Client: The target is glutaredoxin, or possibly a single domain of it. Where does my 84-residue minibinder sit on it?

Target sequence: MANIEIYTKATCPFCHRAKALLNSKGVSFQEIAIDGDAVKREEMIKRSGRTTVPQIFIDAQHIGGCDDLYALDARGGLDPLLR

Starting design: NRLKRRIKVASKGFLRRMRKFLHREFRKFGIPGIANSVLKMSDEEFVLVLQDMVDSAEAAIAEGPSPEARFYRKFYDFAEANVN

The predicted pose of the binder on its target:
């Protein structure tokens, strides 16, 4: 069972979109909210090199943001990582 | 941020237009749950959502071209055109 982490902000539309894709795959994920949490925000920046949400990690591998997750799925690469 | 300040004091008419715009756009993305939330949340909460989206838009646009940046540019332009 893959370890999935997603960094989010509560009202971010692309965060909701990324979660919708993961939910459609029937997988669980750990949501790490950065709203008002400077420690978690810096953690995301250090791990991803990016300042935007969402940022998705699968088994500690940085997948990227919402568009990156959808692009991976479109090329058939997401399902193998989720097994 | 000038847009964020204008949003804070924006009219109820502006908020109605923004709710309609975002409801439409979020339905296009296939996320109807948040689309419905923007119709139902209080004006006070919605102002905070809009201000956070301005911050997100600036960050996404600064990172370069992407589908996310294009969405946020559309949002930003619509908000600027409609805030009084």
């Amino acid at each position: 069972m893959a370890n999935i982490e997603i960094y989010t902000k509560a009202t971010c539309p692309f965060c909701h979109r990324a979660k919708a894709l993961l939910n459609s795959k029937g997988v669980s994920f750990q949501e790490i909210a950065i709203d008002g949490d400077a420690v978690k925000r810096e953690e995301m920046i250090k791990r991803s090199g990016r300042t935007t949400v969402p940022q998705i990690f699968i088994d500690a591998q940085h997948i990227g943001g919402c568009d990156d997750l959808y692009a991976l799925d479109a090329r058939g690469g997401l399902d193998p990582l989720l097994r | 941020n000038r847009l964020k300040r204008r949003i804070k004091v924006a009219s109820k008419g502006f908020l109605r237009r923004m709710r309609k715009f975002l409801h439409r756009e979020f339905r296009k993305f296939g996320i109807p749950g948040i689309a419905n939330s923007v119709l139902k949340m209080s004006d006070e909460e919605f102002v905070l959502v809009l201000q956070d989206m301005v911050d997100s838009a600036e960050a996404a646009i600064a990172e370069g071209p992407s589908p996310e940046a294009r969405f946020y540019r559309k949002f930003y332009d619509f908000a600027e055109a409609n805030v009084n």

Consultant: It covers the helix carrying target Pro13, Phe14, His16 and Arg17, and reaches out to target Lys9, Thr11, Thr52 and Asp67. The structures and outcomes here are all predictions, so experiments might show something different.

Client: The start is our working design until a variant outranks it. The first trial is I34W, in binder helix 3, where the isoleucine rests against target His16. What happens?

Consultant: It ranks about the same. Tryptophan keeps that contact and also reaches target Thr11 and Pro13, but the extra coverage brings no evident benefit.

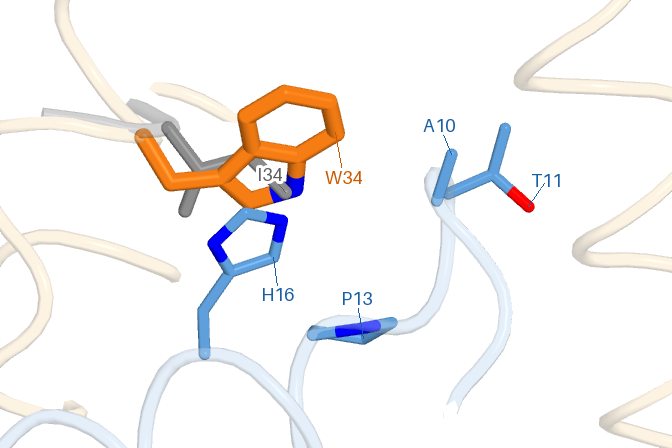
I34W is shown with the old side chain in gray, the new one in orange, and target Thr11, Pro13 and His16 in blue. The close-ups each come from a single predicted structure, whose polar contacts are dashed; the text goes by what most predictions agree on, which may be fewer bonds.

Client: What about E68W, in helix 5? The glutamate touches target Phe14 and has a backbone hydrogen bond with target Asp67, whose negative charge lies close to its own.

Consultant: That variant ranks far lower. Its placement on the target is too uncertain to read contacts from, though tryptophan may simply be too bulky here.

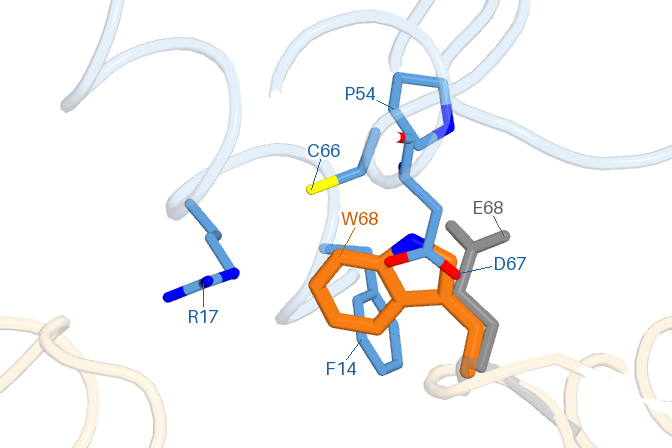
E68W is laid onto the earlier design's pose, near target Phe14, Cys66 and Asp67.

Client: And E68D, which shortens that same side chain beside target Phe14 and Asp67?

Consultant: The prediction comes out about level. Aspartate touches both residues, lacks the backbone hydrogen bond, and still places one negative charge beside another.

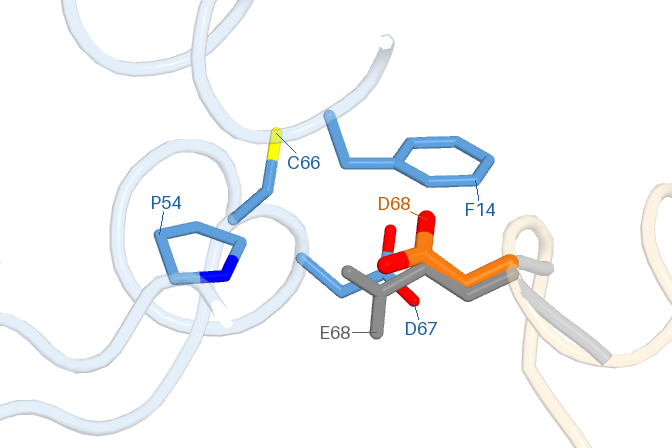
E68D is shown among target Phe14, Pro54, Cys66 and Asp67.

Client: In helix 2, binder Phe29 meets target Phe14 and Arg17, with a backbone hydrogen bond to the arginine. How does F29Y fare?

Consultant: The modelled interaction is about as strong as before. Tyrosine retains only target Phe14, and the contacts don't explain why losing the arginine costs so little.

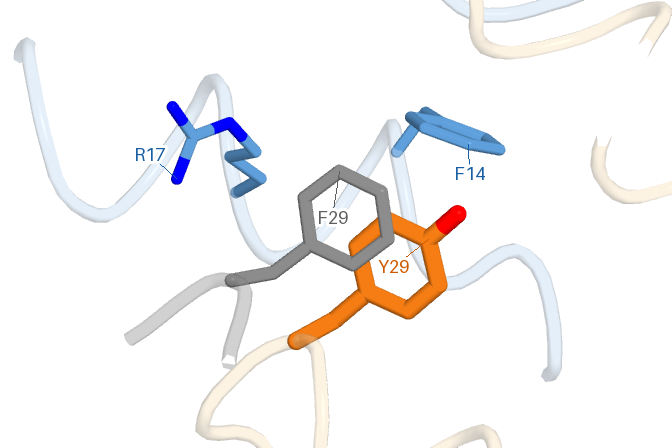
F29Y appears beside target Phe14 and Arg17.

Client: V49F enlarges a helix 4 valine that lies against target Thr11. Does it matter?

Consultant: The ranking hardly moves. Phenylalanine meets the same threonine, while binder Ile34 loses touch with target His16. The ring seems to find nothing more to cover.

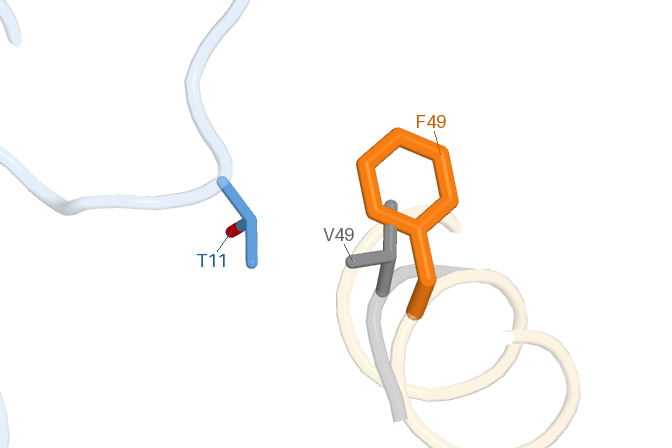
V49F is drawn next to target Thr11.

Client: What does S66N do? That loop serine only grazes target Asp67.

Consultant: It comes out roughly even. Asparagine's contact with the aspartate is just as faint, which probably explains the tie.

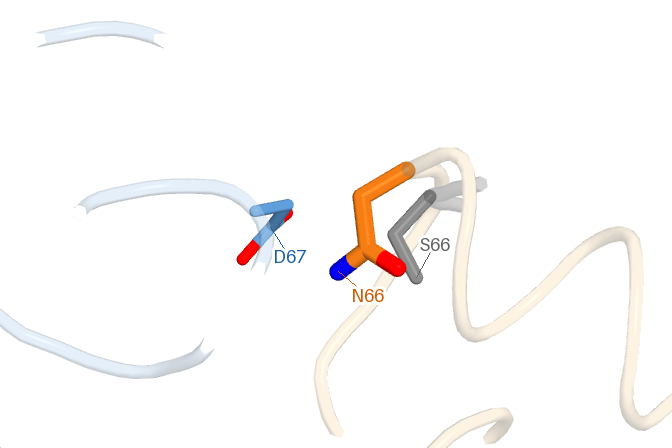
S66N is shown near target Asp67.

Client: Binder Phe71, in helix 5, leans on target Phe14. What comes of F71Y?

Consultant: Predicted binding stays about the same. Tyrosine adds contact with target Pro13 and binder Ser56 gains a hydrogen bond to target Lys9, but binder Asp52 now lies near the like charge of target Asp35. These effects may cancel, or each may be small.

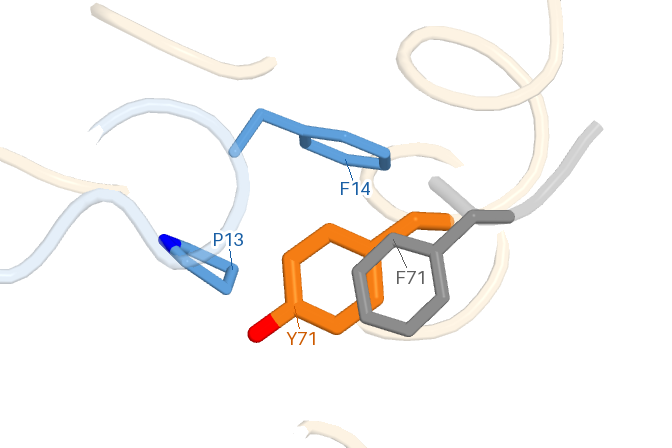
F71Y appears with target Pro13 and Phe14.

Client: E63Q neutralizes a helix 4 glutamate that touches target Thr52 and hydrogen-bonds to it. What follows?

Consultant: It ranks about level, so the start remains the working design. Glutamine keeps the contact without the hydrogen bond, suggesting that this bond contributes little.

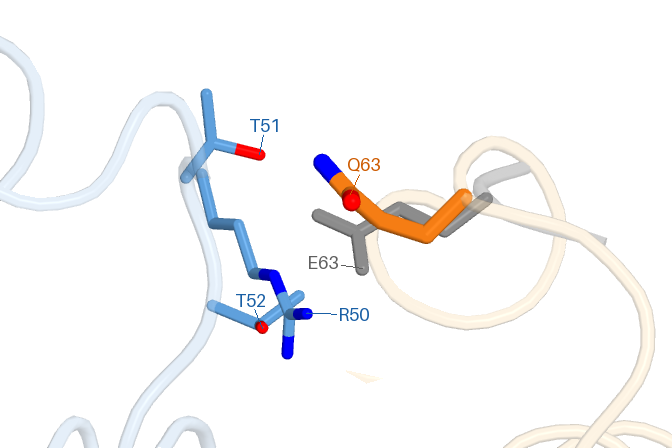
E63Q is drawn alongside target Arg50, Thr51 and Thr52.

Client: What about F71W, again replacing the phenylalanine against target Phe14?

Consultant: This one ranks higher and becomes the working design. Tryptophan meets the same target ring, and its broader aromatic face probably covers it better. Binder Ser56 also bonds to target Lys9, but that happens with tyrosine too, without a gain.

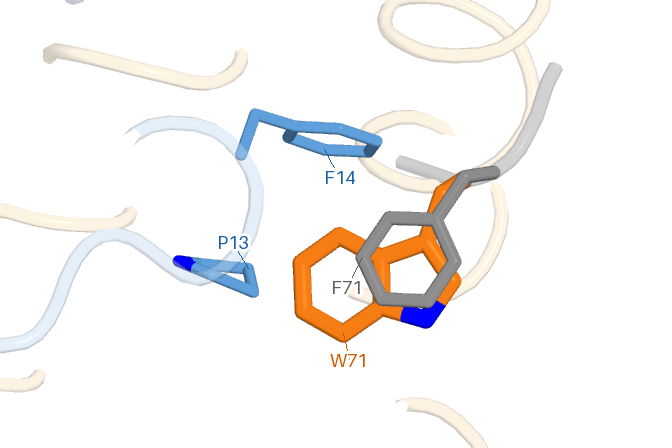
F71W is shown with target Pro13 and Phe14.

Client: With Trp71 in place, binder Glu68 still touches target Phe14 and sits by the negative charge of target Asp67. How does E68S do?

Consultant: It comes out far ahead in the prediction and is carried forward. Serine stays against target Phe14 and hydrogen-bonds to target Asp67 through both backbone and side chain. Binder Ser66 now bonds to that aspartate too, while binder Ser56 loses its bond to target Lys9. The likely gain lies in trading charge repulsion for a small hydroxyl side chain that suits a carboxylate.

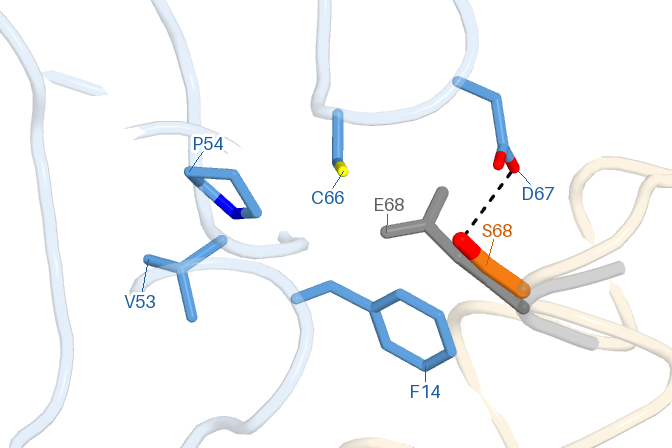
E68S appears among target Phe14, Pro54, Cys66 and Asp67.

Client: In this working design, binder Phe29 contacts target Pro13 and Phe14. What is the effect of F29L?

Consultant: The modelled interface improves, so Leu29 joins Ser68 and Trp71 in the working design. Leucine lies against target Phe14 and Arg17 and makes a backbone hydrogen bond to the arginine, which binder Ile31 now touches as well. A smaller side chain may let this stretch settle more snugly, although the F29Y tie cautions against crediting the arginine contacts alone.

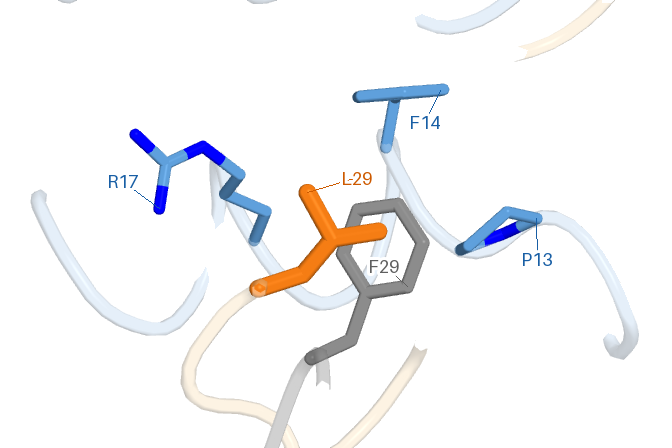
F29L is drawn with target Pro13, Phe14 and Arg17.

Client: Binder Trp71 now spans target Pro13 and Phe14. What happens with W71K?

Consultant: The variant is expected to be a weaker binder. Lysine reaches the phenylalanine but not the proline. A thin, charged chain is presumably a poorer cover for this nonpolar patch than an aromatic ring.

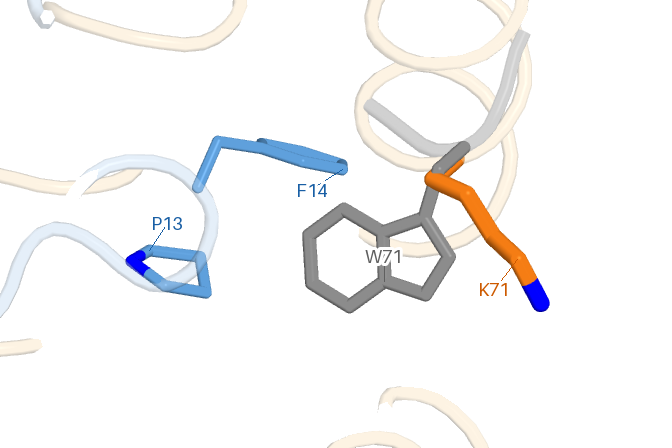
W71K is shown beside target Pro13 and Phe14.

Client: I31L changes a loop isoleucine that touches target Pro13, His16 and Arg17. How does it compare?

Consultant: It comes out behind in the prediction. Leucine keeps the proline and histidine but misses the arginine, and binder Leu29 loses its backbone bond there. The two side chains are the same size, so the position of the branch probably matters.

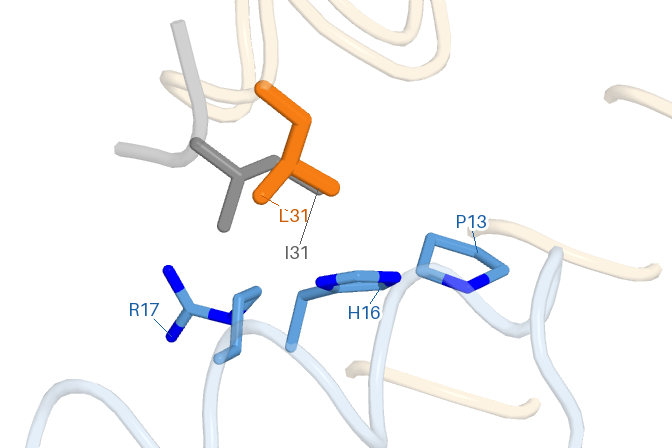
I31L appears near target Pro13, His16 and Arg17.

Client: Binder Pro67, in helix 5, rests on the target's Asp67. What about P67D?

Consultant: The modelled interaction gets much weaker. The snug contact is gone, and the new aspartate sits close to the target's own. Repulsion is a likely cause, perhaps along with losing proline's rigidity at the start of the helix.

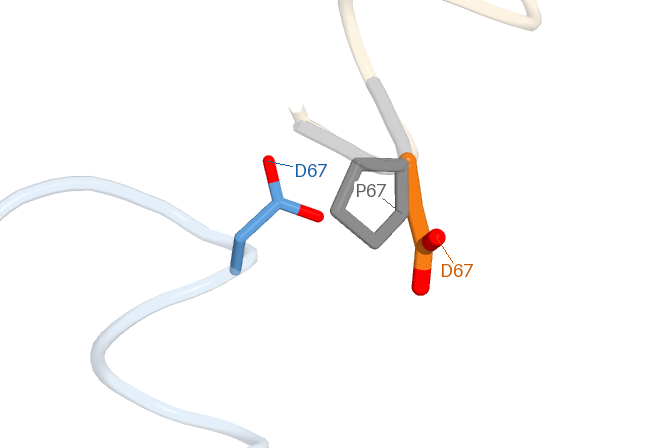
P67D on the binder is drawn next to the target's Asp67.

Client: In the working design, Ser56 of helix 4 again hydrogen-bonds to target Lys9. What does S56A do?

Consultant: The ranking is essentially unchanged, and serine stays. Alanine makes no lasting contact with the target, so that bond looks dispensable.

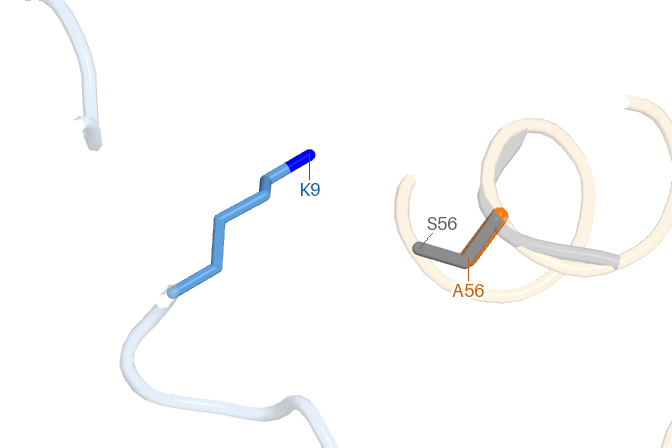
S56A is shown with target Lys9.

Client: And Y72Q, replacing a helix 5 tyrosine that lies against target Phe14?

Consultant: The modelled interface deteriorates sharply. Glutamine hardly reaches the phenylalanine, which suggests that contact between the two aromatic rings is a major support.

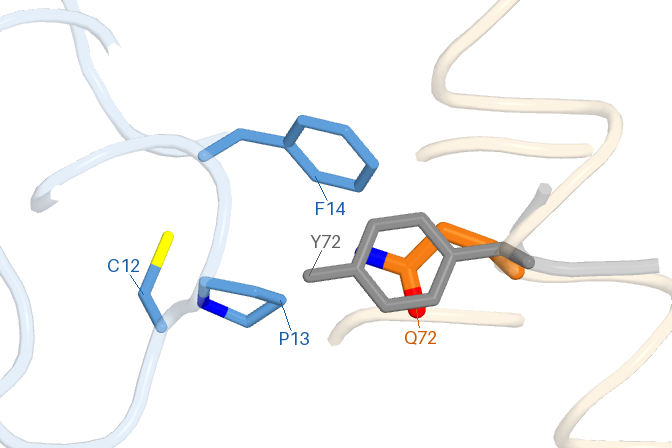
Y72Q appears alongside target Cys12, Pro13 and Phe14.

Client: P67K puts a positive charge where the binder's proline meets target Asp67. How does that rank?

Consultant: It ranks lower. Lysine forms no salt bridge with the aspartate and instead lies near target Arg17, another positive charge. Since either charge loses ground, the compact, neutral proline seems better suited here.

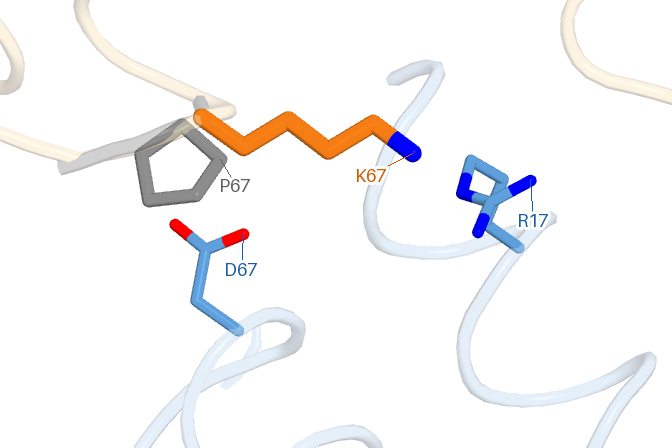
P67K is drawn with target Arg17 and Asp67.

Client: What about S68Y? The serine touches target Phe14 and hydrogen-bonds to target Asp67.

Consultant: That is expected to be a much weaker binder. Tyrosine touches target Phe14, Pro54, Cys66 and Asp67 and bonds to the cysteine's backbone, while binder Glu63 gains a bond to the backbone of target Thr51. However, the hydrogen bonds from binder positions 66 and 68 to target Asp67 vanish, as does binder Pro67's contact. The bulky ring probably disrupts the fit around the aspartate.

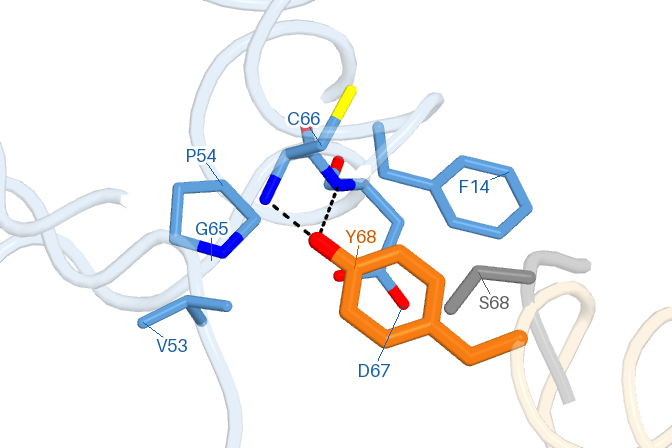
S68Y is shown among target Phe14, Pro54, Cys66 and Asp67.

Client: And S68E, exchanging that same serine, with its bonds to target Asp67, for the original glutamate?

Consultant: It falls far behind in the prediction. Glutamate touches target Phe14 and bonds to the backbone of target Cys66 and Asp67, and binder Glu63 again bonds to the backbone of target Thr51. But binder Ser66 loses its bond to the aspartate and like charges are neighbors again, which apparently outweighs those additions.

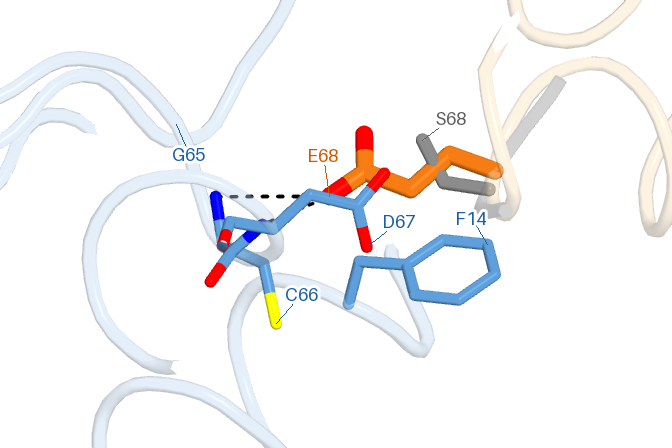
S68E appears with target Phe14, Gly65, Cys66 and Asp67.

Client: Which design is best overall?

Consultant: The working design with F29L+E68S+F71W, which ranks far higher than the start and has a confidently predicted interface.

Its sequence is: NRLKRRIKVASKGFLRRMRKFLHREFRKLGIPGIANSVLKMSDEEFVLVLQDMVDSAEAAIAEGPSPSARWYRKFYDFAEANVN

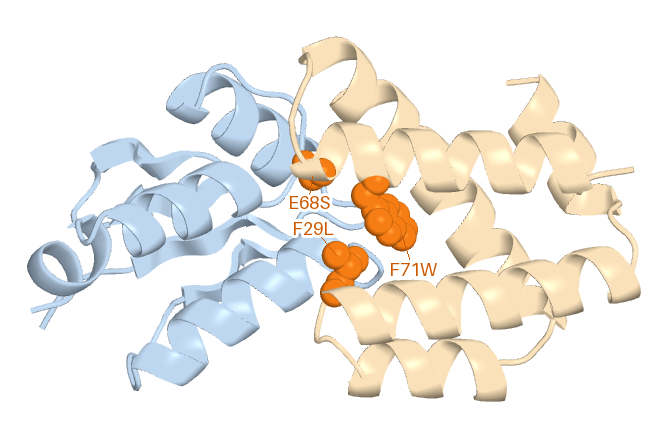
The whole final complex is shown with the target in pale blue, the binder in pale orange, and the side chains of F29L+E68S+F71W as orange spheres.

Client: So what does this target want from a binder?

Consultant: The predictions favor nonpolar cover over target Pro13 and Phe14, with aromatic rings at binder positions 71 and 72, tryptophan and tyrosine being the best of those tried. Toward target Arg17, they favor leucine at binder position 29 and isoleucine at 31. Around target Asp67, they prefer small, neutral binder residues, with Ser66 and Ser68 supplying hydrogen bonds and Pro67 between them.

The changes tried at binder positions 34, 49, 56 and 63 make little difference, and extra contacts alone promise no gain. The predictions argue against acidic or bulky side chains at binder position 68, either charge at 67, and flexible polar replacements for the rings at 71 and 72.